Stepwise redesign of a minibinder against an Entamoeba ubiquitin-conjugating enzyme family protein

The target is a ubiquitin-conjugating enzyme family protein from Entamoeba, and the binder is a minibinder of 82 residues.

Target sequence: MNQASPICRKKISIEMKQCQQQKDPLIIQRFDPNNILNCYYIFIGPKDTPYEGGMYFGKVTLPFDYPFRPPSIEMFTPSGRFKPNQKICISISNFHPETWSPSYNVFSVLMGLLSFMTGTDCGVGSFNDSDSKKRQYAKDSIRWNQGFKLFQDVFPEYC
Starting binder, the first parent sequence: SVKRVARDLAFQADSLVVILRFFVEDGDDDFEDAYQPPQVKKLKKLMDKFTKGYTPEEKKEAIEKFIKILKKLKKRLAKIAQ

A model of the two together, with the target as the first chain:
């Protein structure tokens, strides 16, 4: 079992406190208290996008030596933008090894992913369905999340 | 390329700042070599050699000076990498 390094634990502890103080309208994040290397998130679909009205659930996985290696990210909720249950590799974002900085945090990673989501650029793990399909996924997303066991465990107040 | 090398060095400078702040602010009491990444272990050994005989306050001051130097270097490297 790989355990978070002492530096990793310290950085995550700081980020948890910052997360409690953050009031972002579109990003909800929650570290797993039983495994702090997992941070779960919900994106609120931004207004004036095909994602409006949607709630998109996913996970950021931190390596044991975070922040010296970048996290990995996946989105579970179907969105028409990311392949479910696949790692998302975004060459123009903070996730790429050549652009990662140890000064970044999970929230900055999530902001970068949300910005990428509303654009049309593609990389490994991303694609673009039609706006009609994206809007249908947005309408279905809340019920989809509520039927997903992991979502029920992590975000029971949204069920 | 010069831009790629500058990005790599900026990353190393940021990494060193993270490690040095850990040692200054909270890391020494719980340091375990088995739980640390290799670069953290290597830097710890180097710091111990260079600060042998220092008081805790002198060690802190030396590390904070080094952090300032690394931050200035990172700024210059970031300009080159643009």
């Amino acid at each position: 079992m790989n355990q978070a390094s002492p530096i990793c634990r310290k950085k995550i502890s700081i980020e948890m406190k910052q997360c409690q103080q953050q009031k972002d309208p579109l990003i909800i994040q929650r570290f797993d208290p039983n495994n702090i290397l997992n941070c779960y998130y919900i994106f609120i679909g931004p207004k004036d996008t095909p994602y409006e009205g949607g709630m998109y659930f996913g996970k950021v996985t931190l390596p044991f030596d975070y922040p010296f290696r970048p996290p990995s990210i996946e989105m579970f909720t179907p969105s028409g933008r990311f392949k479910p249950n696949q790692k998302i590799c975004i060459s123009i974002s903070n996730f790429h090894p050549e652009t990662w900085s140890p000064s970044y945090n999970v929230f900055s990673v999530l902001m970068g992913l949300l910005s990428f989501m509303t654009g049309t650029d593609c990389g490994v793990g991303s694609f673009n369905d039609s706006d009609s399909k994206k809007r249908q996924y947005a309408k279905d997303s809340i019920r989809w999340n509520q039927g997903f066991k992991l979502f029920q465990d992590v975000f029971p107040e949204y069920c | 390329s010069v831009k790629r090398v500058a990005r790599d060095l900026a990353f190393q400078a940021d990494s060193l700042v993270v490690i040095l702040r850990f040692f200054v602010e909270d890391g020494d009491d719980d340091f375990e070599d088995a739980y640390q990444p290799p670069q953290v272990k290597k830097l710890k050994k180097l710091m111990d050699k260079f600060t042998k005989g220092y008081t805790p306050e002198e060690k802190k001051e030396a590390i904070e000076k080094f952090i300032k130097i690394l931050k200035k270097l990172k700024k210059r490297l970031a300009k080159i990498a643009q």

Structures and effects alike are computed, not measured: each effect is judged from how a structure prediction model rates the interface.

1. Consider F11→W together with K42→P. Relative to the parent sequence, the predicted affinity of this binder for the target is lowered. In the parent, F11 on helix 1 rests against W100 and P102 of the target, while K42 on helix 3 has no steady target contact. With both swaps, neither new residue is placed reliably. Proline fits poorly inside a helix, which may contribute, but the two effects are not separated. The parent stays.

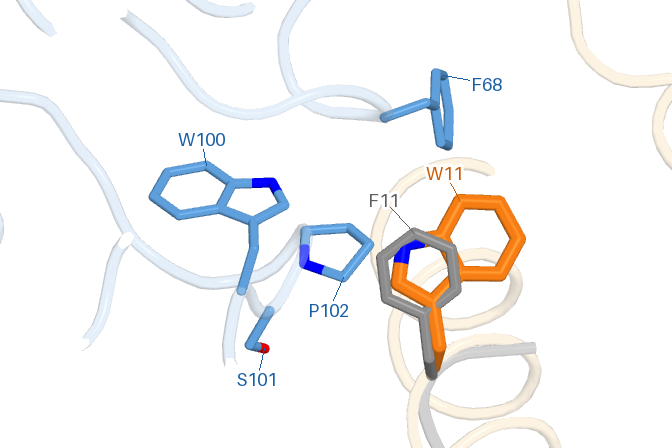
Close-up of F11→W near target residues F68, W100, S101 and P102, with the old side chain gray, the new one orange and the target blue. The close-ups each come from a single predicted structure, whose polar contacts are dashed; the text goes by what most predictions agree on, which may be fewer bonds.

2. Adding F22→A to the same parent sequence should make binding no different, according to the prediction. F22, on helix 1, lies against target residues P6, I7 and K10. The much smaller A22 keeps only K10, while the binder's own F31 gains a contact with P6. That gain may offset part of the loss. The parent is kept.

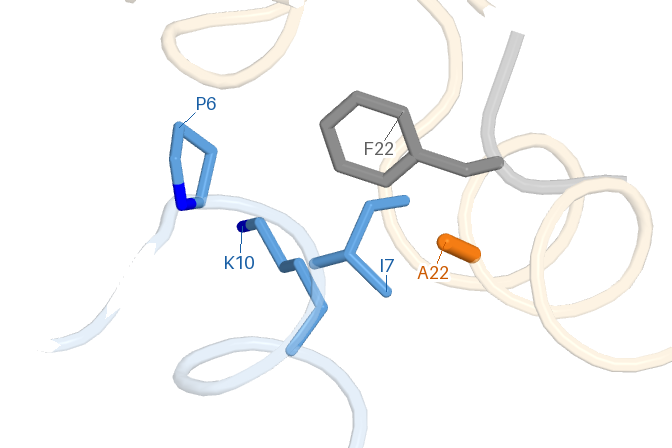
Close-up of F22→A near target residues P6, I7 and K10.

3. Variant D26→W, built on the same parent, behaves in the prediction as a compromised binder. D26 sits in a loop, where it touches the target's K10 and forms a salt bridge with it. W26 has no dependable modelled position. Tryptophan carries no charge, so a likely reason is that the attraction to the positive K10 is lost. The parent remains unchanged.

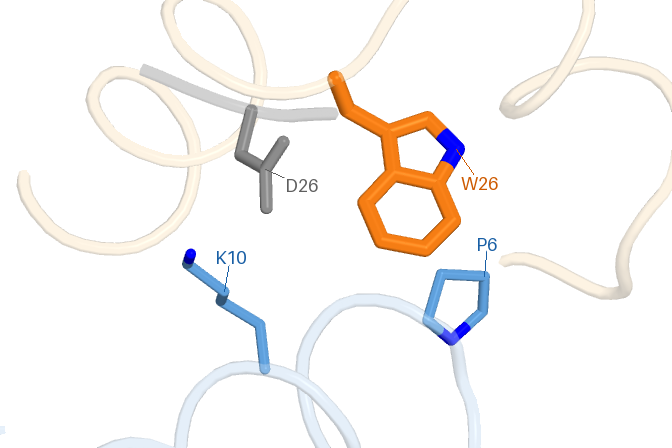
Close-up of D26→W near target residues P6 and K10.

4. Comment attached to F11→W plus A34→F, on the same parent: predicted to hurt binding. F11 again starts against W100 and P102 of the target, and A34, on helix 2, starts without a steady target contact. Neither W11 nor F34 settles into a trustworthy position. The contacts do not explain the result, nor do they show which swap is responsible. The parent stays.

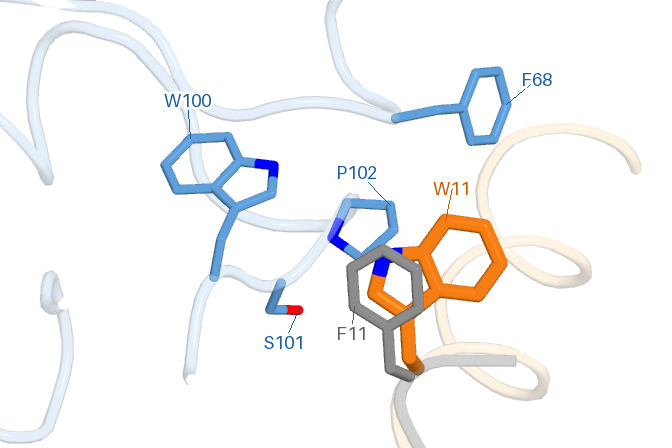
Close-up of F11→W, from the variant that also carries A34→F, near target residues F68, W100, S101 and P102.

5. Consider F22→K. Relative to the parent sequence, the predicted affinity is greatly lowered. The swap replaces an aromatic side chain that touches P6, I7 and K10 of the target with a long, positively charged one, and K22 finds no reliable placement. A charged group is probably a poor match for the nonpolar P6 and I7. The parent is retained.

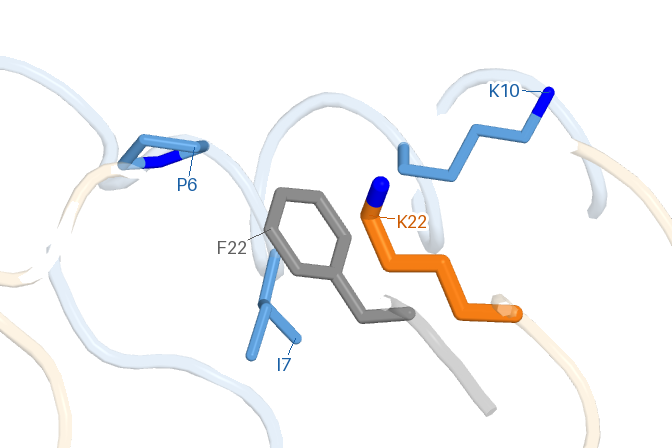
Close-up of F22→K near target residues P6, I7 and K10.

6. Adding S15→T to the parent sequence should make binding weaker, by the model's estimate. S15 is on helix 1 and touches the target's F68. Threonine keeps the hydroxyl group and adds a methyl group, yet T15 is not confidently positioned. The added bulk may be unwelcome beside F68, though the contacts do not show this directly. The parent stays as it is.

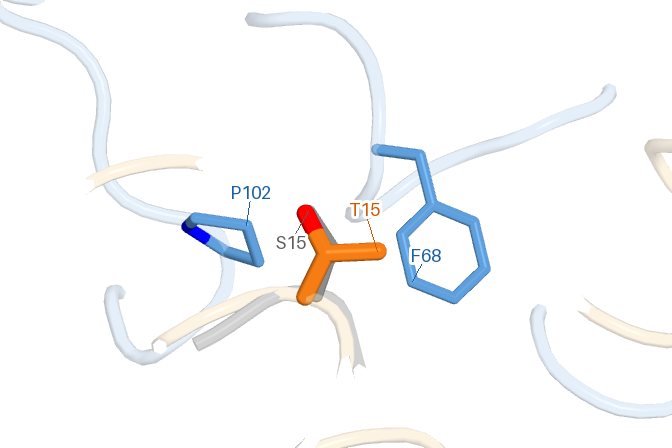
Close-up of S15→T near target residues F68 and P102.

7. Variant D14→H behaves as a severely compromised binder in the prediction. In the parent, D14 on helix 1 hydrogen-bonds to the target's S101 and lies against P102. H14 has no credible modelled placement, so neither contact can be assumed to survive. Histidine is larger and lacks aspartate's firm negative charge, which may be why it is a poor substitute here. The parent is unchanged.

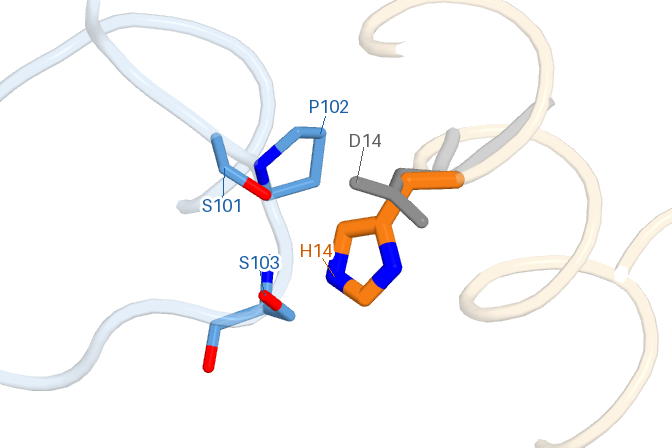
Close-up of D14→H near target residues S101, P102 and S103, with the variant laid onto the earlier design's pose.

8. Comment attached to R4→Y, on the same parent: predicted not to matter for binding. R4 is on helix 1 and has no steady contact with the target, and Y4 has none either. Exchanging a positive side chain for an aromatic one therefore changes little that the interface depends on, which fits the outcome. The parent is kept.

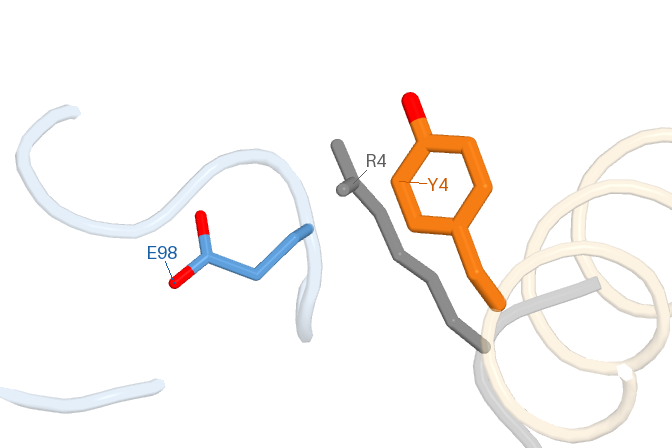
Close-up of R4→Y near target residue E98.

9. Consider F22→R. Relative to the parent sequence, the predicted affinity is greatly lowered. F22 starts in contact with P6, I7 and K10 of the target, whereas the modelled position of R22 cannot be trusted. As with lysine at this position, the likely problem is a charged side chain where the target offers nonpolar P6 and I7. The parent stays.

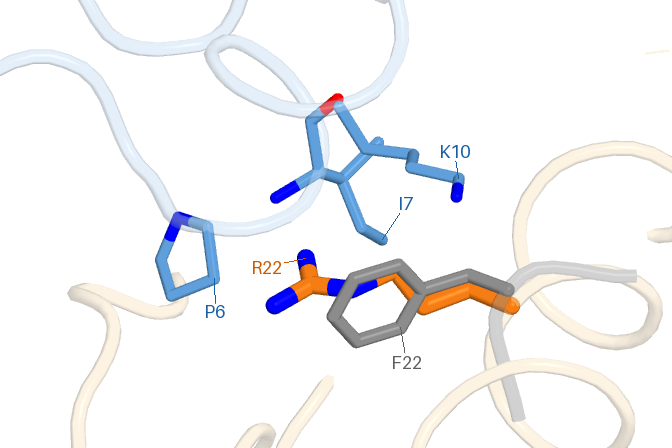
Close-up of F22→R near target residues P6, I7 and K10, with the variant laid onto the earlier design's pose.

10. Adding S15→G and F22→E to the parent sequence should make binding much weaker, in the model's view. S15 starts against F68 of the target, and F22 against P6, I7 and K10. Neither G15 nor E22 is placed with confidence. A negative charge could in principle suit K10, but it still suits P6 and I7 poorly. Glycine may contribute too, and the step cannot divide the blame. The parent remains.

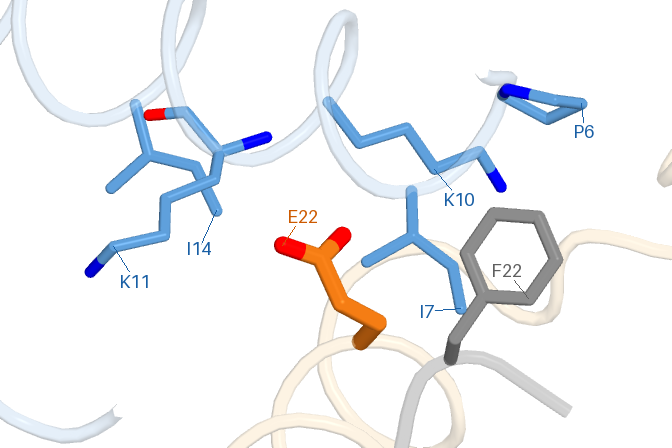
Close-up of F22→E, from the variant that also carries S15→G, near target residues P6, I7, K10, K11 and I14.

11. Variant F22→M plus A34→F behaves as a greatly improved binder in the prediction, and it becomes the new parent sequence. The whole pose shifts. M22 touches I7, K10 and K11 of the target, giving up P6, and F34 newly reaches I7 and K10. Elsewhere, D14 gains a hydrogen bond to S103, E25 meets I14 and F31 meets K10, while V18 loses F68 and Q36 loses P6. Two nonpolar side chains now share the surface around I7, a plausible reason for the gain, but the swaps are not tested apart.

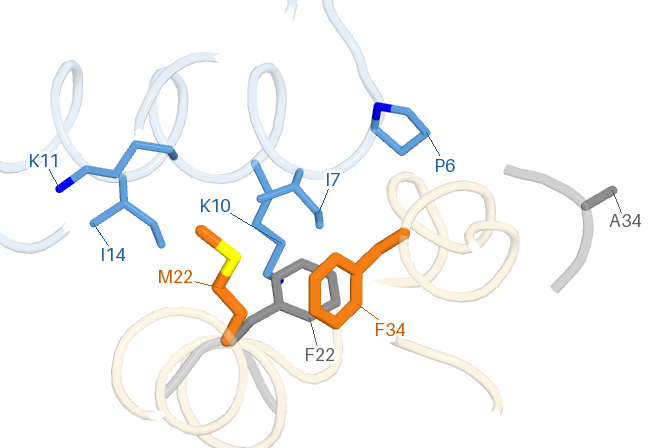
Close-up of F22→M and A34→F near target residues P6, I7, K10, K11 and I14, with the old binder laid onto the new pose.

12. Comment attached to F11→H plus F34→L, on the new parent: predicted to hurt binding badly. In this pose F11 lies against F68 and P102 of the target, and F34 against I7 and K10. Neither H11 nor L34 has a dependable position. Histidine is more polar than phenylalanine, and leucine lacks an aromatic ring; either change could matter, and the step does not say which. The parent from step 11 stays.

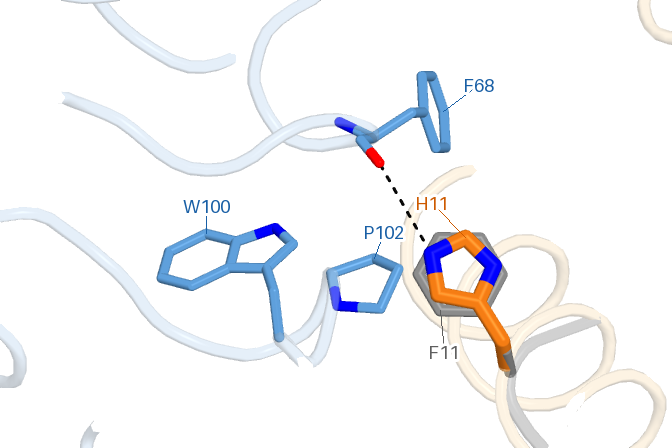
Close-up of F11→H, from the variant that also carries F34→L, near target residues F68, W100 and P102.

13. Consider D14→K with F34→L. Relative to the parent sequence, the predicted affinity is greatly lowered. D14 now hydrogen-bonds to S101 and S103 of the target, including the backbone of S103, and touches P102. F34 touches I7 and K10. Both replacements lack a reliable placement. Lysine reverses the charge at position 14, a likely handicap, but the loss of F34 may weigh as much. The parent is retained.

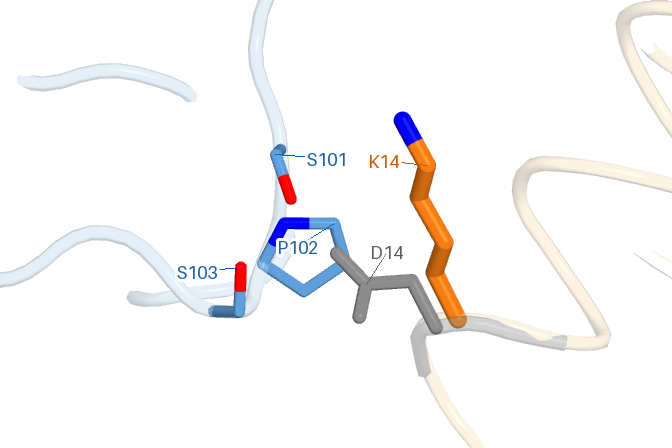
Close-up of D14→K, from the variant that also carries F34→L, near target residues S101, P102 and S103.

14. Adding V18→A to the parent sequence should make binding tighter, the prediction suggests, and the variant becomes the new parent. V18 is on helix 1 against the target's P102, and A18 keeps that contact. Around it, M22 gains I14 and P67, and D26 gains K17, while D14 loses its hydrogen bond to S103. The smaller side chain perhaps lets the neighboring residues settle closer to the target.

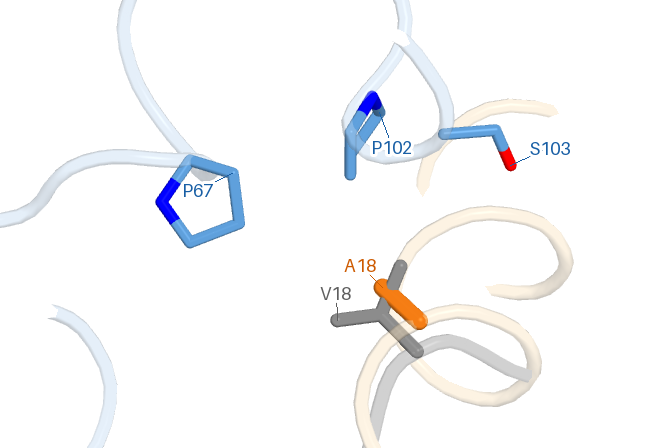
Close-up of V18→A near target residues P67, P102 and S103.

15. Variant F34→V, built on the updated parent, behaves as a severely compromised binder in the prediction. F34 touches I7 and K10 of the target; V34 touches P6 and I7 instead. D26 exchanges its contact with K17 for a salt bridge with K10, F31 loses R9 and P37 loses P6. Valine is smaller and not aromatic, so it probably fills this place less well, and the new salt bridge does not make up for it. The parent stays.

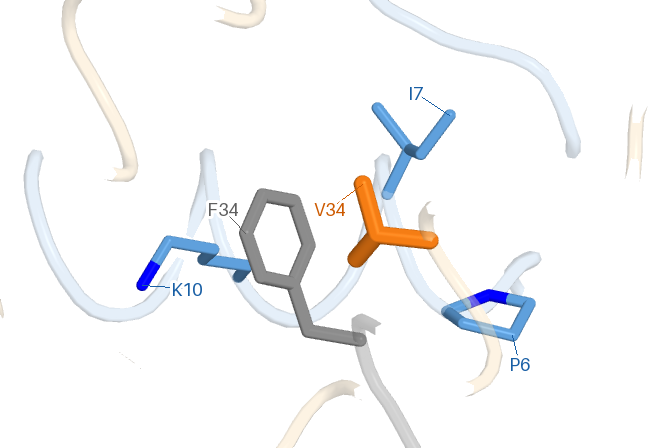
Close-up of F34→V near target residues P6, I7 and K10.

16. Comment attached to F11→W plus E25→D, on the same parent: predicted to hurt binding. W11 keeps the contacts of F11 with F68 and P102 of the target. In the loop, E25 rests on I14, while the shorter D25 only grazes I14 and Q18. D26 trades K17 for contact and a salt bridge with K10, the backbone of D28 hydrogen-bonds to K10, and P37 loses I7. The contacts give no clear reason for the net loss. The parent is unchanged.

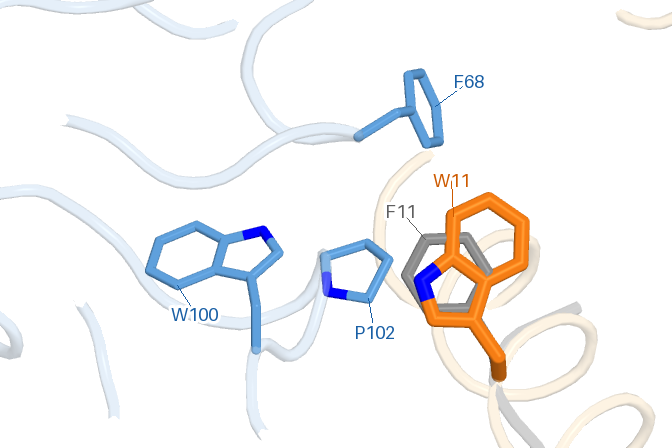
Close-up of F11→W, from the variant that also carries E25→D, near target residues F68, W100 and P102.

17. Consider A18→S with D30→W. Relative to the parent sequence, the predicted affinity is greatly lowered. A18 touches P102 of the target, and D30, in a loop, forms a salt bridge with K10. Neither S18 nor W30 is modelled with confidence. Tryptophan cannot replace the negative charge facing K10, a probable cost, although the serine may also play a part. The parent stays.

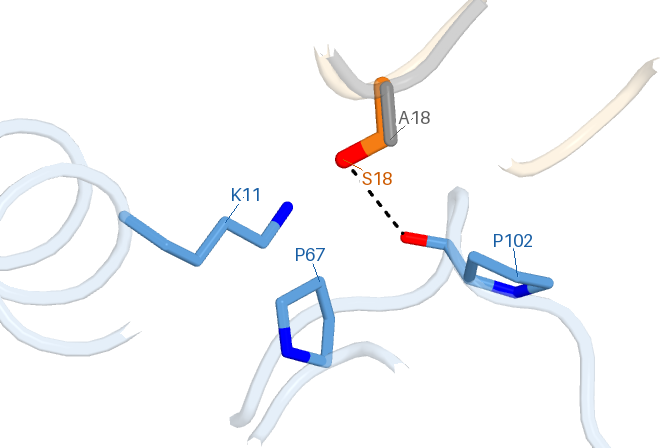
Close-up of A18→S, from the variant that also carries D30→W, near target residues K11, P67 and P102.

The best design overall is therefore the parent from step 14, which carries F22→M, A34→F and V18→A. It is predicted to bind far better than the starting binder, and its modelled interface is confident.

Final binder: SVKRVARDLAFQADSLVAILRMFVEDGDDDFEDFYQPPQVKKLKKLMDKFTKGYTPEEKKEAIEKFIKILKKLKKRLAKIAQ

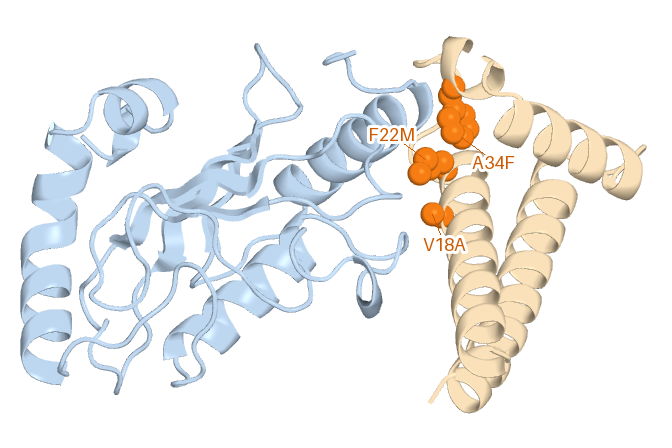
The whole final complex, with the target pale blue, the binder pale orange and the side chains that differ from the start shown as orange spheres.

What this target wants, as far as the predictions show, is a mostly nonpolar helical face edged with negative charge. Around the target's P6, I7 and K10, they favor an uncharged, nonpolar side chain at position 22. Lysine and arginine each fail there alone, glutamate fails in company, alanine is neutral, and methionine succeeds alongside F34. Position 34 favors phenylalanine in the improved pose: valine alone is much worse, and leucine appears only in failing pairs.

Near F68 and P102, the predictions favor keeping F11, since tryptophan and histidine accompany only losses, though always with a second swap. They also favor a small residue at 18, where alanine improves on valine, and the original S15, since threonine alone does worse. D14 is best left as aspartate, facing S101: histidine alone is much worse, and lysine fails in a pair.

Facing the target's lysines, acidic loop residues are favored. Replacing D26 with tryptophan is unfavorable by itself, and replacing D30 is unfavorable in combination. The things to avoid are charge at position 22, loss of the aromatic ring at 34 and loss of the acid at 14. Position 4, away from the contacts, appears free to vary, at least from arginine to tyrosine.